Designing a nanobody against UbiX

How does a binder grip a patch where acidic and basic side chains mingle with small nonpolar ones? Covering a polar group strips away its water, and reaching for one charge can mean approaching another. This is the problem posed by a site of helices, strands and loops on the flavin prenyltransferase UbiX from Escherichia coli O157:H7.

Target sequence: MKRLIVGISGASGAIYGVRLLQVLRDVTDIETHLVMSQAARQTLSLETDFSLREVQALADVTHDARDIAASISSGSFQTLGMVILPCSIKTLSGIVHSYTDGLLTRAADVVLKERRPLVLCVRETPLHLGHLRLMTQAAEIGAVIMPPVPAFYHRPQSLDDVINQTVNRVLDQFAITLPEDLFARWQGA

Starting nanobody: EVQLVESGGRLVRTGGSLRLSCAASGFISIIKLMGWFRQAPGKEREVVAAILPKHGTTWHADFVKGRFTISRDNAKNTVYLQMNSLKPEDTAVYYCAAAEVAEGFSDENAYDYWGQGTQVTVSS

Backbone model:
């Protein structure tokens, strides 16, 4: 049994985190551990029709962002690593500086010190130099910086195709293979 | 709607063993977490053990560790509590509970569905 930590922060794109949880719900060898920042709860409400409880019910385990004693705050709790989708600049900054004032940044800090994969789907546009420097620093300490920027050469046919493309790229970072019928091929068919 | 039915509670002697069962029925696909709680007379209800049925991940309270074991049979949608080396202080009504969101496994308020309870009495 493998565990994946899924973080959702307050940047635009809450639907990406929701879609990732929906996809992983049917992947039986992955136990998902959800952490949502306080800001993510507001973004979810603004951008989607999903309630907080509906999103929490998609995950196998939900952790309160204030519970810094949770299992995922310990290096002895084995995981595949962590993805933060979307990742706000605030969350990025906290990770870069090991300012772990909540479970979301604490779990990321643990993942880094245990040398497990950390994928940060940073969403902010436009970017100023300070943002770019934070991304550089995160990459230097071992995080994968993967903004949710879609490719179009496969000609997506819907918004869902675009969202699923990003989710598929996240799964690739953890070598997670889906059953054939869960996603159409990444080109949206 | 989820329904939980406990069985197996009875009188046993100190040092004895007992297995409780909790059968889940109804819309069980929404259940993420199941647990056993107990309430002794005059005391607050407390978590004994919990399980994530999908993966079989378990937790046990420290006061029962090594003596009680939670387990599942997904084919029967049933969760068990094997109780060994029973002591008089284990006398309580034991409740099965289930949650749609697996958060705060020791917090009784996190559980959405409850059984009626089954009495376990451990005699000297």
């Amino acid at each position: 049994m493998k565990r994946l930590i899924v973080g959702i922060s307050g940047a635009s794109g809450a639907i990406y985190g929701v879609r990732l949880l929906q996809v992983l719900r049917d992947v039986t060898d992955i136990e998902t551990h959800l952490v949502m920042s306080q800001a993510a709860r507001q973004t979810l409400s603004l951008e989607t029709d999903f309630s907080l409880r509906e999103v929490q019910a998609l995950a196998d385990v939900t952790h309160d962002a204030r519970d810094i004693a949770a299992s995922i705050s310990s290096g002895s709790f084995q995981t595949l690593g962590m993805v933060i989708l979307p990742c706000s600049i605030k969350t990025l900054s906290g990770i870069v500086h090991s300012y772990t004032d909540g479970l979301l940044t604490r779990a990321a800090d643990v993942v880094l010190k245990e040398r497990r994969p950390l994928v940060l789907c940073v969403r902010e546009t436009p970017l100023h130099l300070g943002h770019l420097r934070l991304m550089t620093q995160a990459a230097e300490i071992g995080a994968v910086i993967m903004p949710p920027v879609p490719a179009f050469y496969h000609r997506p046919q819907s918004l869902d195709d675009v969202i699923n493309q990003t989710v598929n790229r996240v799964l690739d970072q953890f070598a997670i293979t889906l059953p054939e019928d869960l996603f159409a091929r990444w080109q949206g068919a | 709607e989820v329904q939980l039915v406990e069985s197996g509670g009875r009188l046993v002697r100190t040092g004895g063993s007992l297995r409780l069962s909790c059968a889940a029925s109804g819309f069980i696909s929404i259940i993420k977490l199941m647990g056993w709680f107990r309430q002794a007379p005059g005391k607050e209800r407390e978590v004994v053990a919990a399980i994530l049925p999908k993966h079989g991940t378990t937790w046990h309270a420290d006061f029962v560790k090594g003596r009680f074991t939670i387990s599942r049979d997904n084919a029967k949608n049933t969760v068990y509590l094997q109780m060994n080396s029973l002591k008089p202080e284990d006398t309580a009504v034991y409740y099965c509970a289930a949650a749609e969101v697996a958060e705060g496994f020791s917090d009784e308020n996190a559980y959405d569905y409850w059984g009626q309870g089954t009495q376990v009495t451990v005699s000297s």

Every structure and verdict here comes from computation, not measurement. Residues are numbered sequentially along each chain, without an antibody numbering scheme. Each round edits the working design, the best nanobody so far, and is compared with it.

Round 1. Problem: Val101 in the binder's CDR3 rests against target Arg53, Gln56 and Ala57. What does V101I do? Solution: Predicted binding is about the same, and valine stays. Although binder Glu100 gains a salt bridge to target Arg53, isoleucine touches the same three residues, so its extra carbon seems to add little.

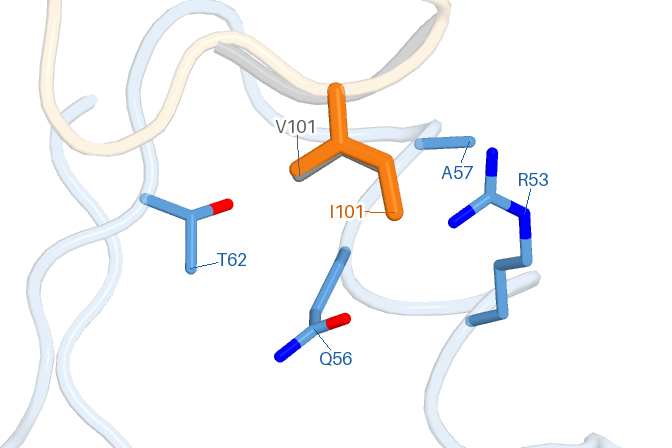
V101I beside target Arg53, Gln56 and Ala57, with the old side chain gray, the new one orange and target residues blue. In every panel, a dashed line is a polar contact in that particular model; the description keeps to bonds found in a majority of the models.

Round 2. Problem: Thr57 in CDR2 hydrogen-bonds to target Glu31. How does T57E fare? Solution: The design is predicted to bind about as well, so threonine remains. Glutamate touches target Met1 and forms a salt bridge with Arg3, but sits near negative Glu31. Binder His55 also loses its hold on target Asp60, perhaps cancelling any gain.

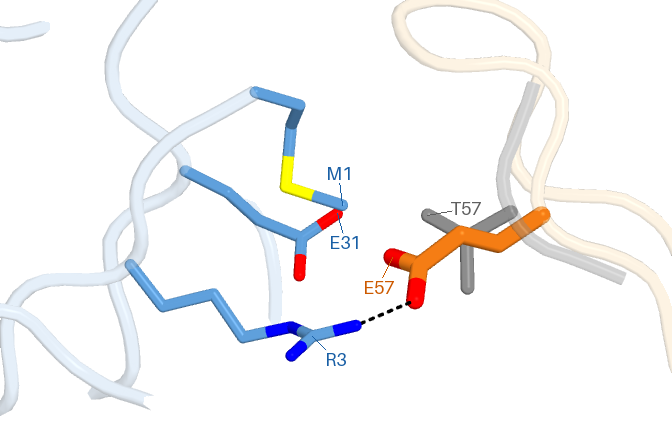
T57E with target Met1, Arg3 and Glu31.

Round 3. Problem: In CDR2, Lys54 bonds to the target's Arg25 backbone and pairs with Asp60, while His55 touches target Met1, Glu31 and Asp60. What follows from K54Y with H55N? Solution: The pair is predicted to bind far worse and is dropped. No reliable placement emerges. Losing the lysine's charge may matter, but the edits cannot be separated.

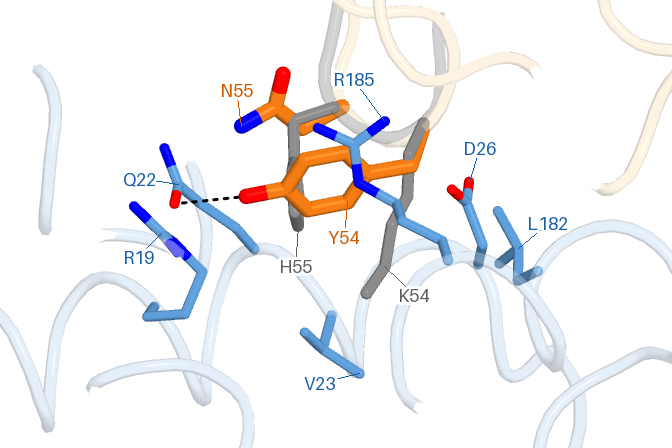
K54Y and H55N, with the old binder laid onto the new pose, near target Arg19, Gln22 and Asp26.

Round 4. Problem: Binder His55 lies against target Met1, Glu31 and Asp60, hydrogen-bonding to the last. What about H55F? Solution: This version is predicted to bind slightly better and becomes the working design. Phenylalanine gives up the hydrogen bond but also reaches target Thr28, Asp29 and Ile30. Broader packing probably outweighs the loss.

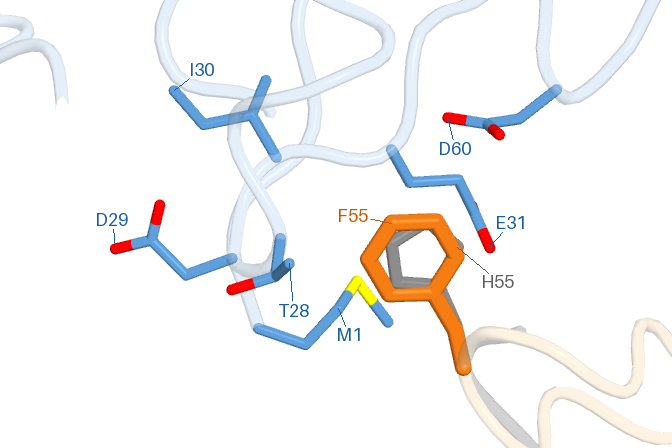
H55F among target Met1, Asp29, Ile30, Glu31 and Asp60.

Round 5. Problem: With Phe55 now in the binder, what happens when T57E again replaces the threonine that bonds to target Glu31? Solution: Predicted binding is far better, and the edit is kept. Glutamate again meets target Met1 and Arg3, while binder Lys54 gains a bond to the target's Ile30 backbone and packing against Asp60. Unlike in round 2, there is no histidine hydrogen bond to lose, which may explain the difference.

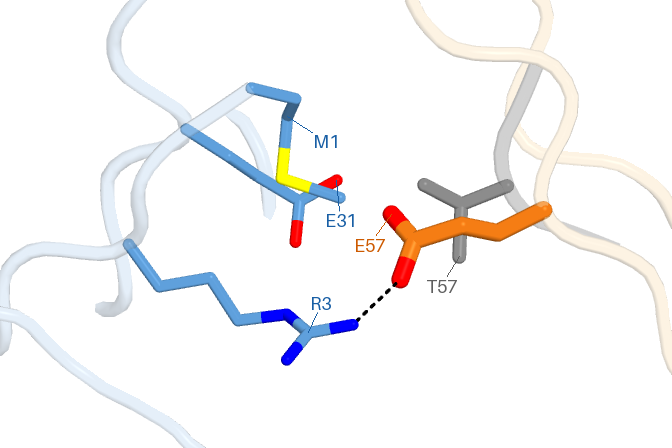
T57E beside target Met1, Arg3 and Glu31.

Round 6. Problem: Lys32 in CDR1 hydrogen-bonds to the target backbone at Ala57 and Ala59. What does K32R bring? Solution: Predicted binding hardly moves, and lysine stays. Arginine adds a backbone bond to target Leu58 and a salt bridge to Asp60, possibly offset by its approach to positive Arg25.

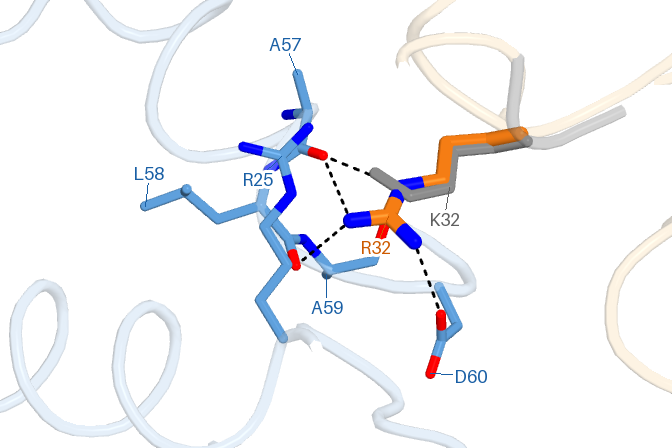
K32R with target Arg25 and Ala57 through Asp60.

Round 7. Problem: Binder Glu57 touches target Met1 and pairs with Arg3, close to Glu31. How does E57Y fare? Solution: It is predicted to bind far worse, so glutamate stays. The complex is too uncertain to read contacts from, but lost charge pairing and added bulk are plausible causes.

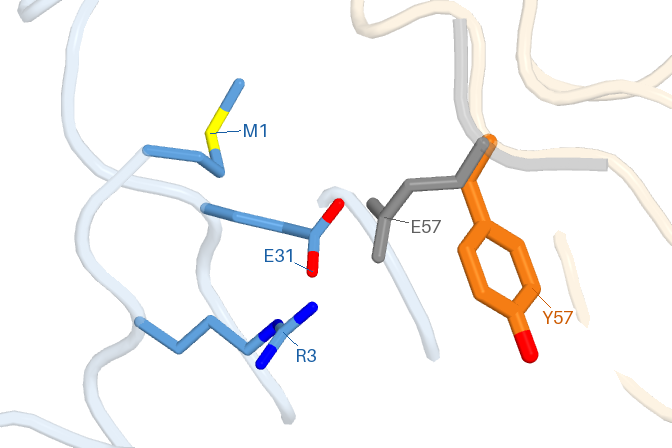
E57Y with target Met1, Arg3 and Glu31.

Round 8. Problem: Binder Lys32 bonds to target Ala57 and Ala59, and binder Val101 meets target Arg53, Gln56 and Ala57. What do K32R and V101I do together? Solution: Predicted binding is essentially unchanged, and neither is adopted. Each repeats its earlier contacts, while binder Lys54 loses packing against target Asp60. These two neutral edits show no sign of helping each other.

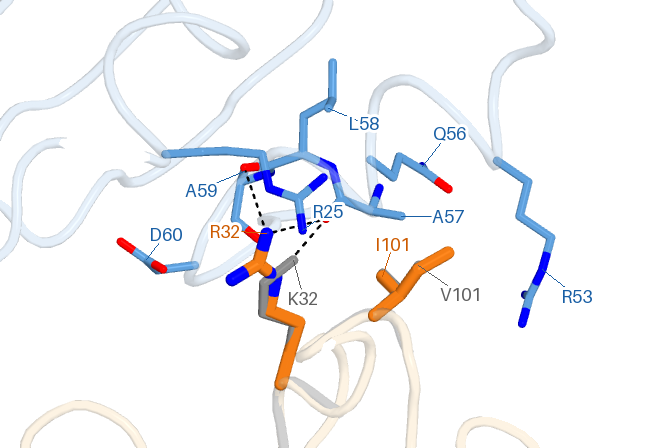
K32R and V101I near target Arg25, Arg53, Ala57 and Asp60.

Round 9. Problem: Leu52 in CDR2 leans on target Val61. What is the effect of L52V? Solution: The nanobody is predicted to bind far worse, and leucine is retained. Valine finds no stable contact, the binder shifts, and its Glu57 loses the salt bridge to target Arg3. Leucine's extra reach probably helps seat the whole loop.

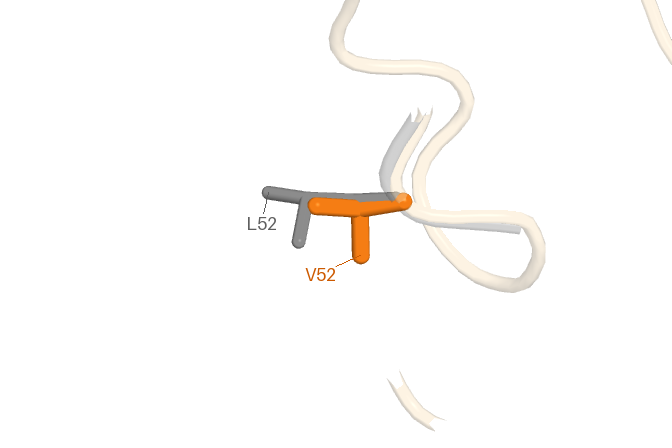
L52V, with the old binder laid onto the new pose.

Round 10. Problem: Glu103 in CDR3 touches target Thr62 and lies near Asp64, another acid. What comes of E103Y? Solution: Predicted binding stays level, and the edit is set aside. Tyrosine covers target Thr62, His63 and Asp64 and hydrogen-bonds to Asp64. Binder Lys32 and Lys54 each lose a bond to the target backbone, which may balance the gain.

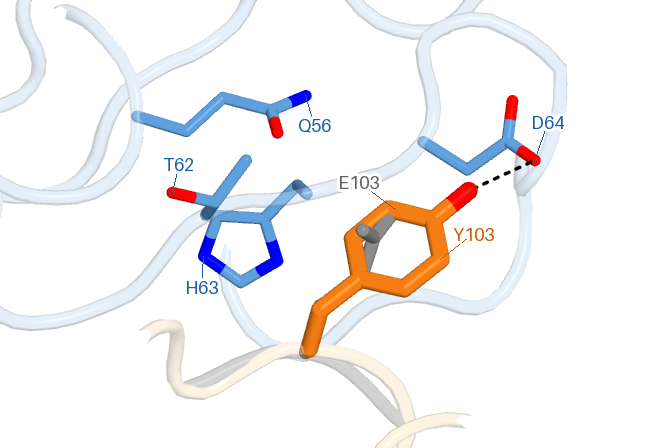
E103Y beside target Thr62, His63 and Asp64.

Round 11. Problem: Binder Glu57 pairs with target Arg3 while sitting near Glu31. What does the charge reversal E57R do? Solution: Predicted binding is far worse, so glutamate remains. Arginine pairs with target Glu31 but faces positive Arg3, and contacts made by binder Lys32 and Lys54 are disturbed. Of the two target charges, Arg3 appears to be the more useful partner.

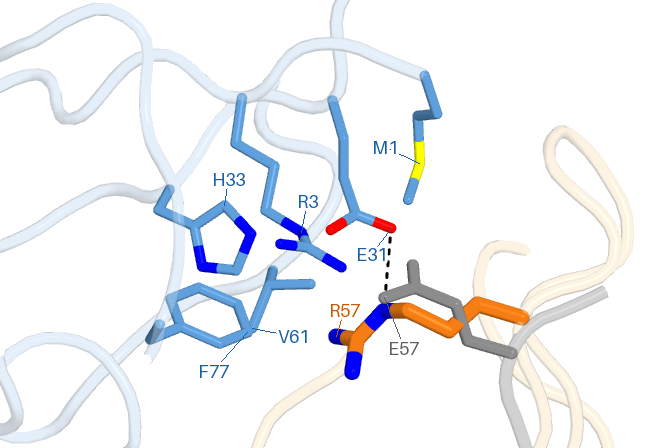
E57R with target Met1, Arg3 and Glu31.

Round 12. Problem: Binder Lys54 bonds to the target's Ile30 backbone and pairs with Asp60. What about K54R? Solution: The two are predicted to bind about equally, and lysine stays. Arginine keeps those contacts and adds backbone bonds to target Arg25 and Val27, while binder Lys32 loses one to target Ala59. Either positive side chain seems adequate.

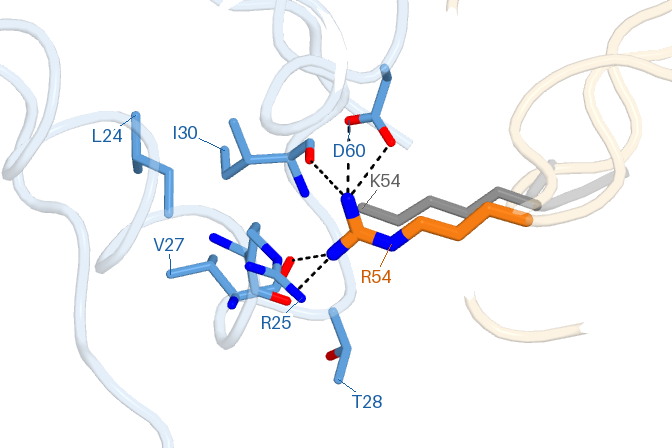
K54R among target Arg25, Val27, Ile30 and Asp60.

Round 13. Problem: Binder Lys32 bonds to target Ala57 and Ala59, and binder Glu103 touches target Thr62 near Asp64. How does K32R with E103M fare? Solution: The result is predicted to bind slightly better, and both edits join the working design. Arginine again adds bonds to target Leu58 and Asp60, while uncharged methionine lies against Thr62 and Asp64. Since K32R alone is neutral, the gain likely comes from methionine or from the combination.

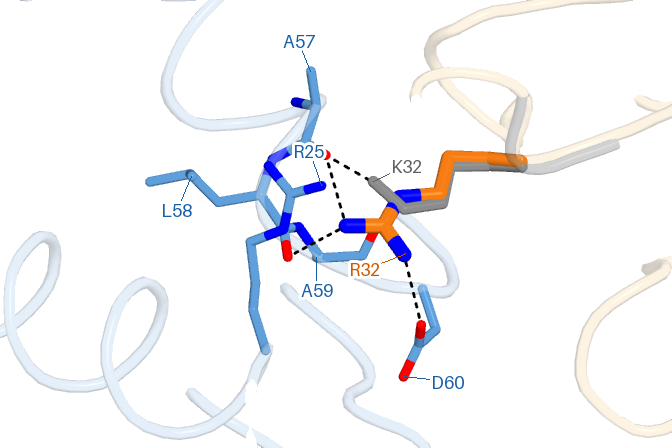
K32R beside target Arg25 and Ala57 through Asp60.

Round 14. Problem: Binder Met103 rests on target Thr62 and Asp64. What does M103N do? Solution: The design is predicted to bind worse, so methionine stays. Asparagine touches only Thr62, suggesting that a short polar side chain covers this surface less well.

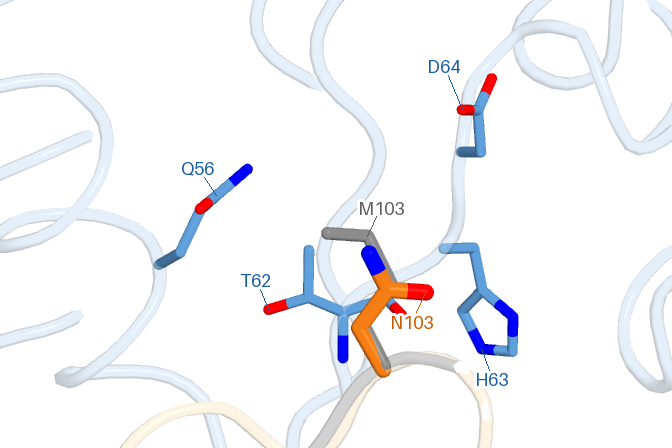
M103N with target Thr62, His63 and Asp64.

Round 15. Problem: Binder Phe55 contacts target Met1, Asp29, Ile30 and Glu31. What happens with F55H at this stage? Solution: Predicted binding is worse, and phenylalanine is kept. Histidine hydrogen-bonds to target Glu31 and the Thr28 backbone but loses the packing against Asp29 and Ile30. As in round 4, coverage seems worth more here than polar bonds.

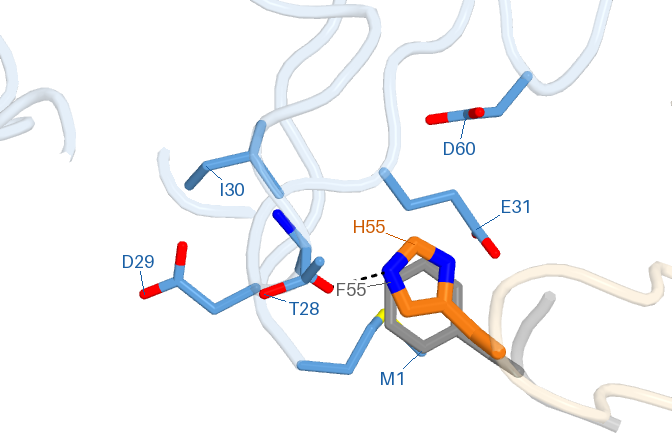
F55H among target Met1, Thr28, Asp29, Ile30 and Glu31.

Round 16. Problem: Binder Val101 sits against target Arg53, Gln56 and Ala57. What follows from V101D? Solution: This variant is predicted to bind far worse and is discarded. It has no trustworthy modelled position. Despite the nearby target arginine, burying a charge where valine or isoleucine fits is probably costly.

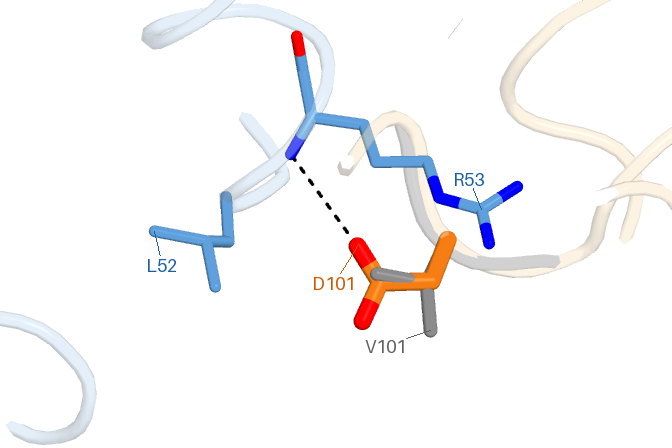
V101D, with the old binder laid onto the new pose, near target Leu52 and Arg53.

Round 17. Problem: Binder Met103 spans target Thr62 and Asp64. How does M103Y compare? Solution: With tyrosine the design is predicted to bind worse, so methionine remains. The ring keeps both contacts and hydrogen-bonds to Asp64, but binder Lys54 loses its bond to target Ile30 and its packing against Asp60. Round 10 shows the same losses, hinting that the rigid ring alters how the binder sits.

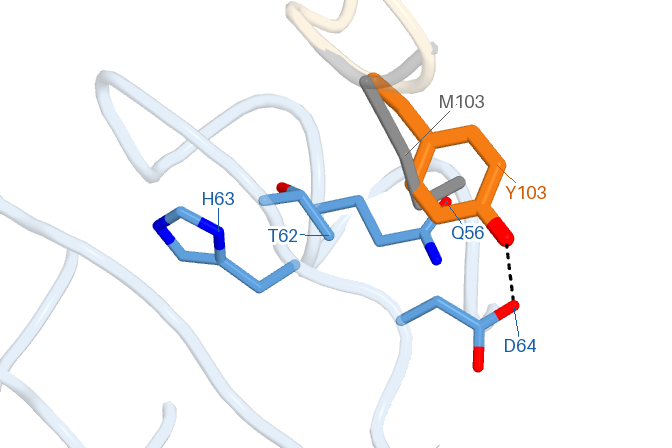
M103Y beside target Thr62, His63 and Asp64.

Round 18. Problem: Binder Phe55 covers target Met1 and Asp29 through Glu31, and binder Glu57 pairs with target Arg3. What do F55H and E57S do together? Solution: They are predicted to bind worse, and neither is kept. Histidine hydrogen-bonds to target Thr28, Ile30 and Asp60, and serine to Glu31, but the Arg3 salt bridge is gone. The new bonds apparently fail to compensate. F55H alone is also worse, so serine's share is unclear.

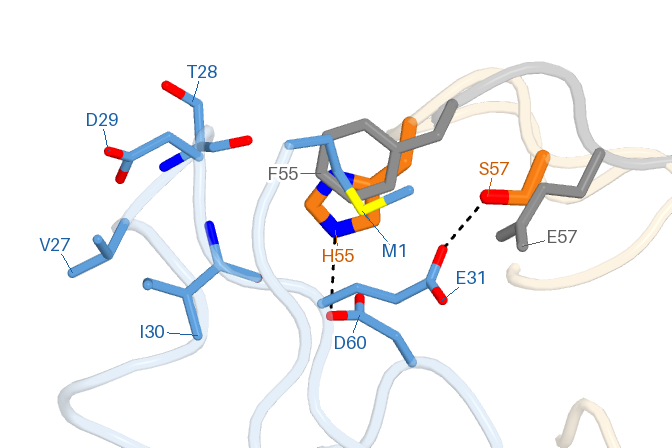
F55H and E57S near target Met1, Thr28, Ile30, Glu31 and Asp60.

Round 19. Problem: Binder Arg32 engages target Ala57 through Asp60, while Glu100 in CDR3 only grazes target Arg53 and Ala57. What comes of R32Y with E100Y? Solution: Predicted binding is far worse, and the working design stands. No dependable arrangement is found. Losing arginine's bonds could be responsible, but so could the bulk of either ring.

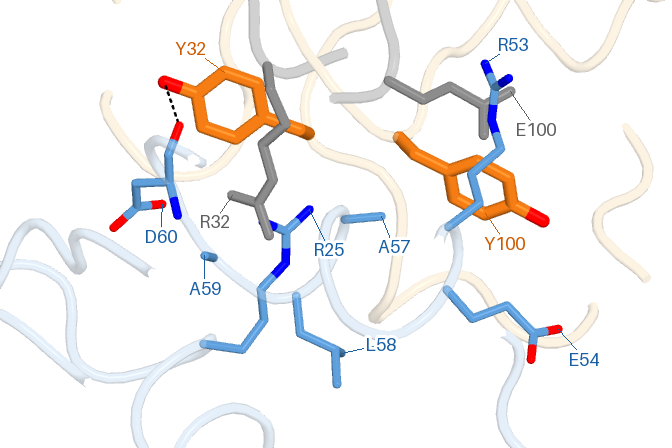
R32Y and E100Y near target Arg25, Arg53, Ala57 and Asp60.

The best design overall comes from round 13. It carries K32R, H55F, T57E and E103M, has a confidently modelled interface, and is predicted to bind far better than the starting nanobody.

Final sequence: EVQLVESGGRLVRTGGSLRLSCAASGFISIIRLMGWFRQAPGKEREVVAAILPKFGETWHADFVKGRFTISRDNAKNTVYLQMNSLKPEDTAVYYCAAAEVAMGFSDENAYDYWGQGTQVTVSS

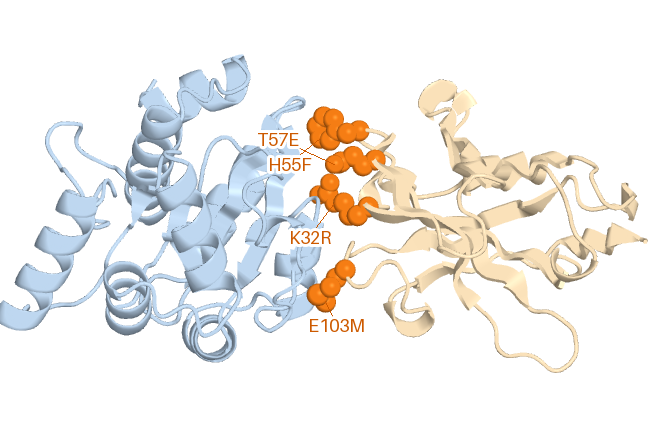
The whole final complex, with the target pale blue, the binder pale orange and side chains that differ from the start as orange spheres.

What does this target want from a binder? In CDR2, the predictions favor phenylalanine at 55, spread over target Met1 and Asp29 through Glu31, together with glutamate at 57 facing target Arg3. The glutamate's large benefit appears only once the phenylalanine is present. They also favor leucine at 52 to reach target Val61, and lysine or arginine at 54 to pair with target Asp60.

In the other loops, the predictions favor lysine or arginine at 32 for bonds to the target backbone, valine or isoleucine at 101, and flexible, uncharged methionine at 103. Binder Ala102 makes a backbone hydrogen bond with target Thr62, and binder Asp112 pairs with target Arg53, although no round tests either.

The predictions argue against shortening binder residue 52, putting arginine or tyrosine at 57, placing aspartate at 101, or trading methionine at 103 for asparagine or tyrosine. Both paired edits that replace a positive residue at 32 or 54 with tyrosine also fare badly. Extra hydrogen bonds alone are a poor guide to predicted binding here, especially when they cost packing or disturb contacts elsewhere.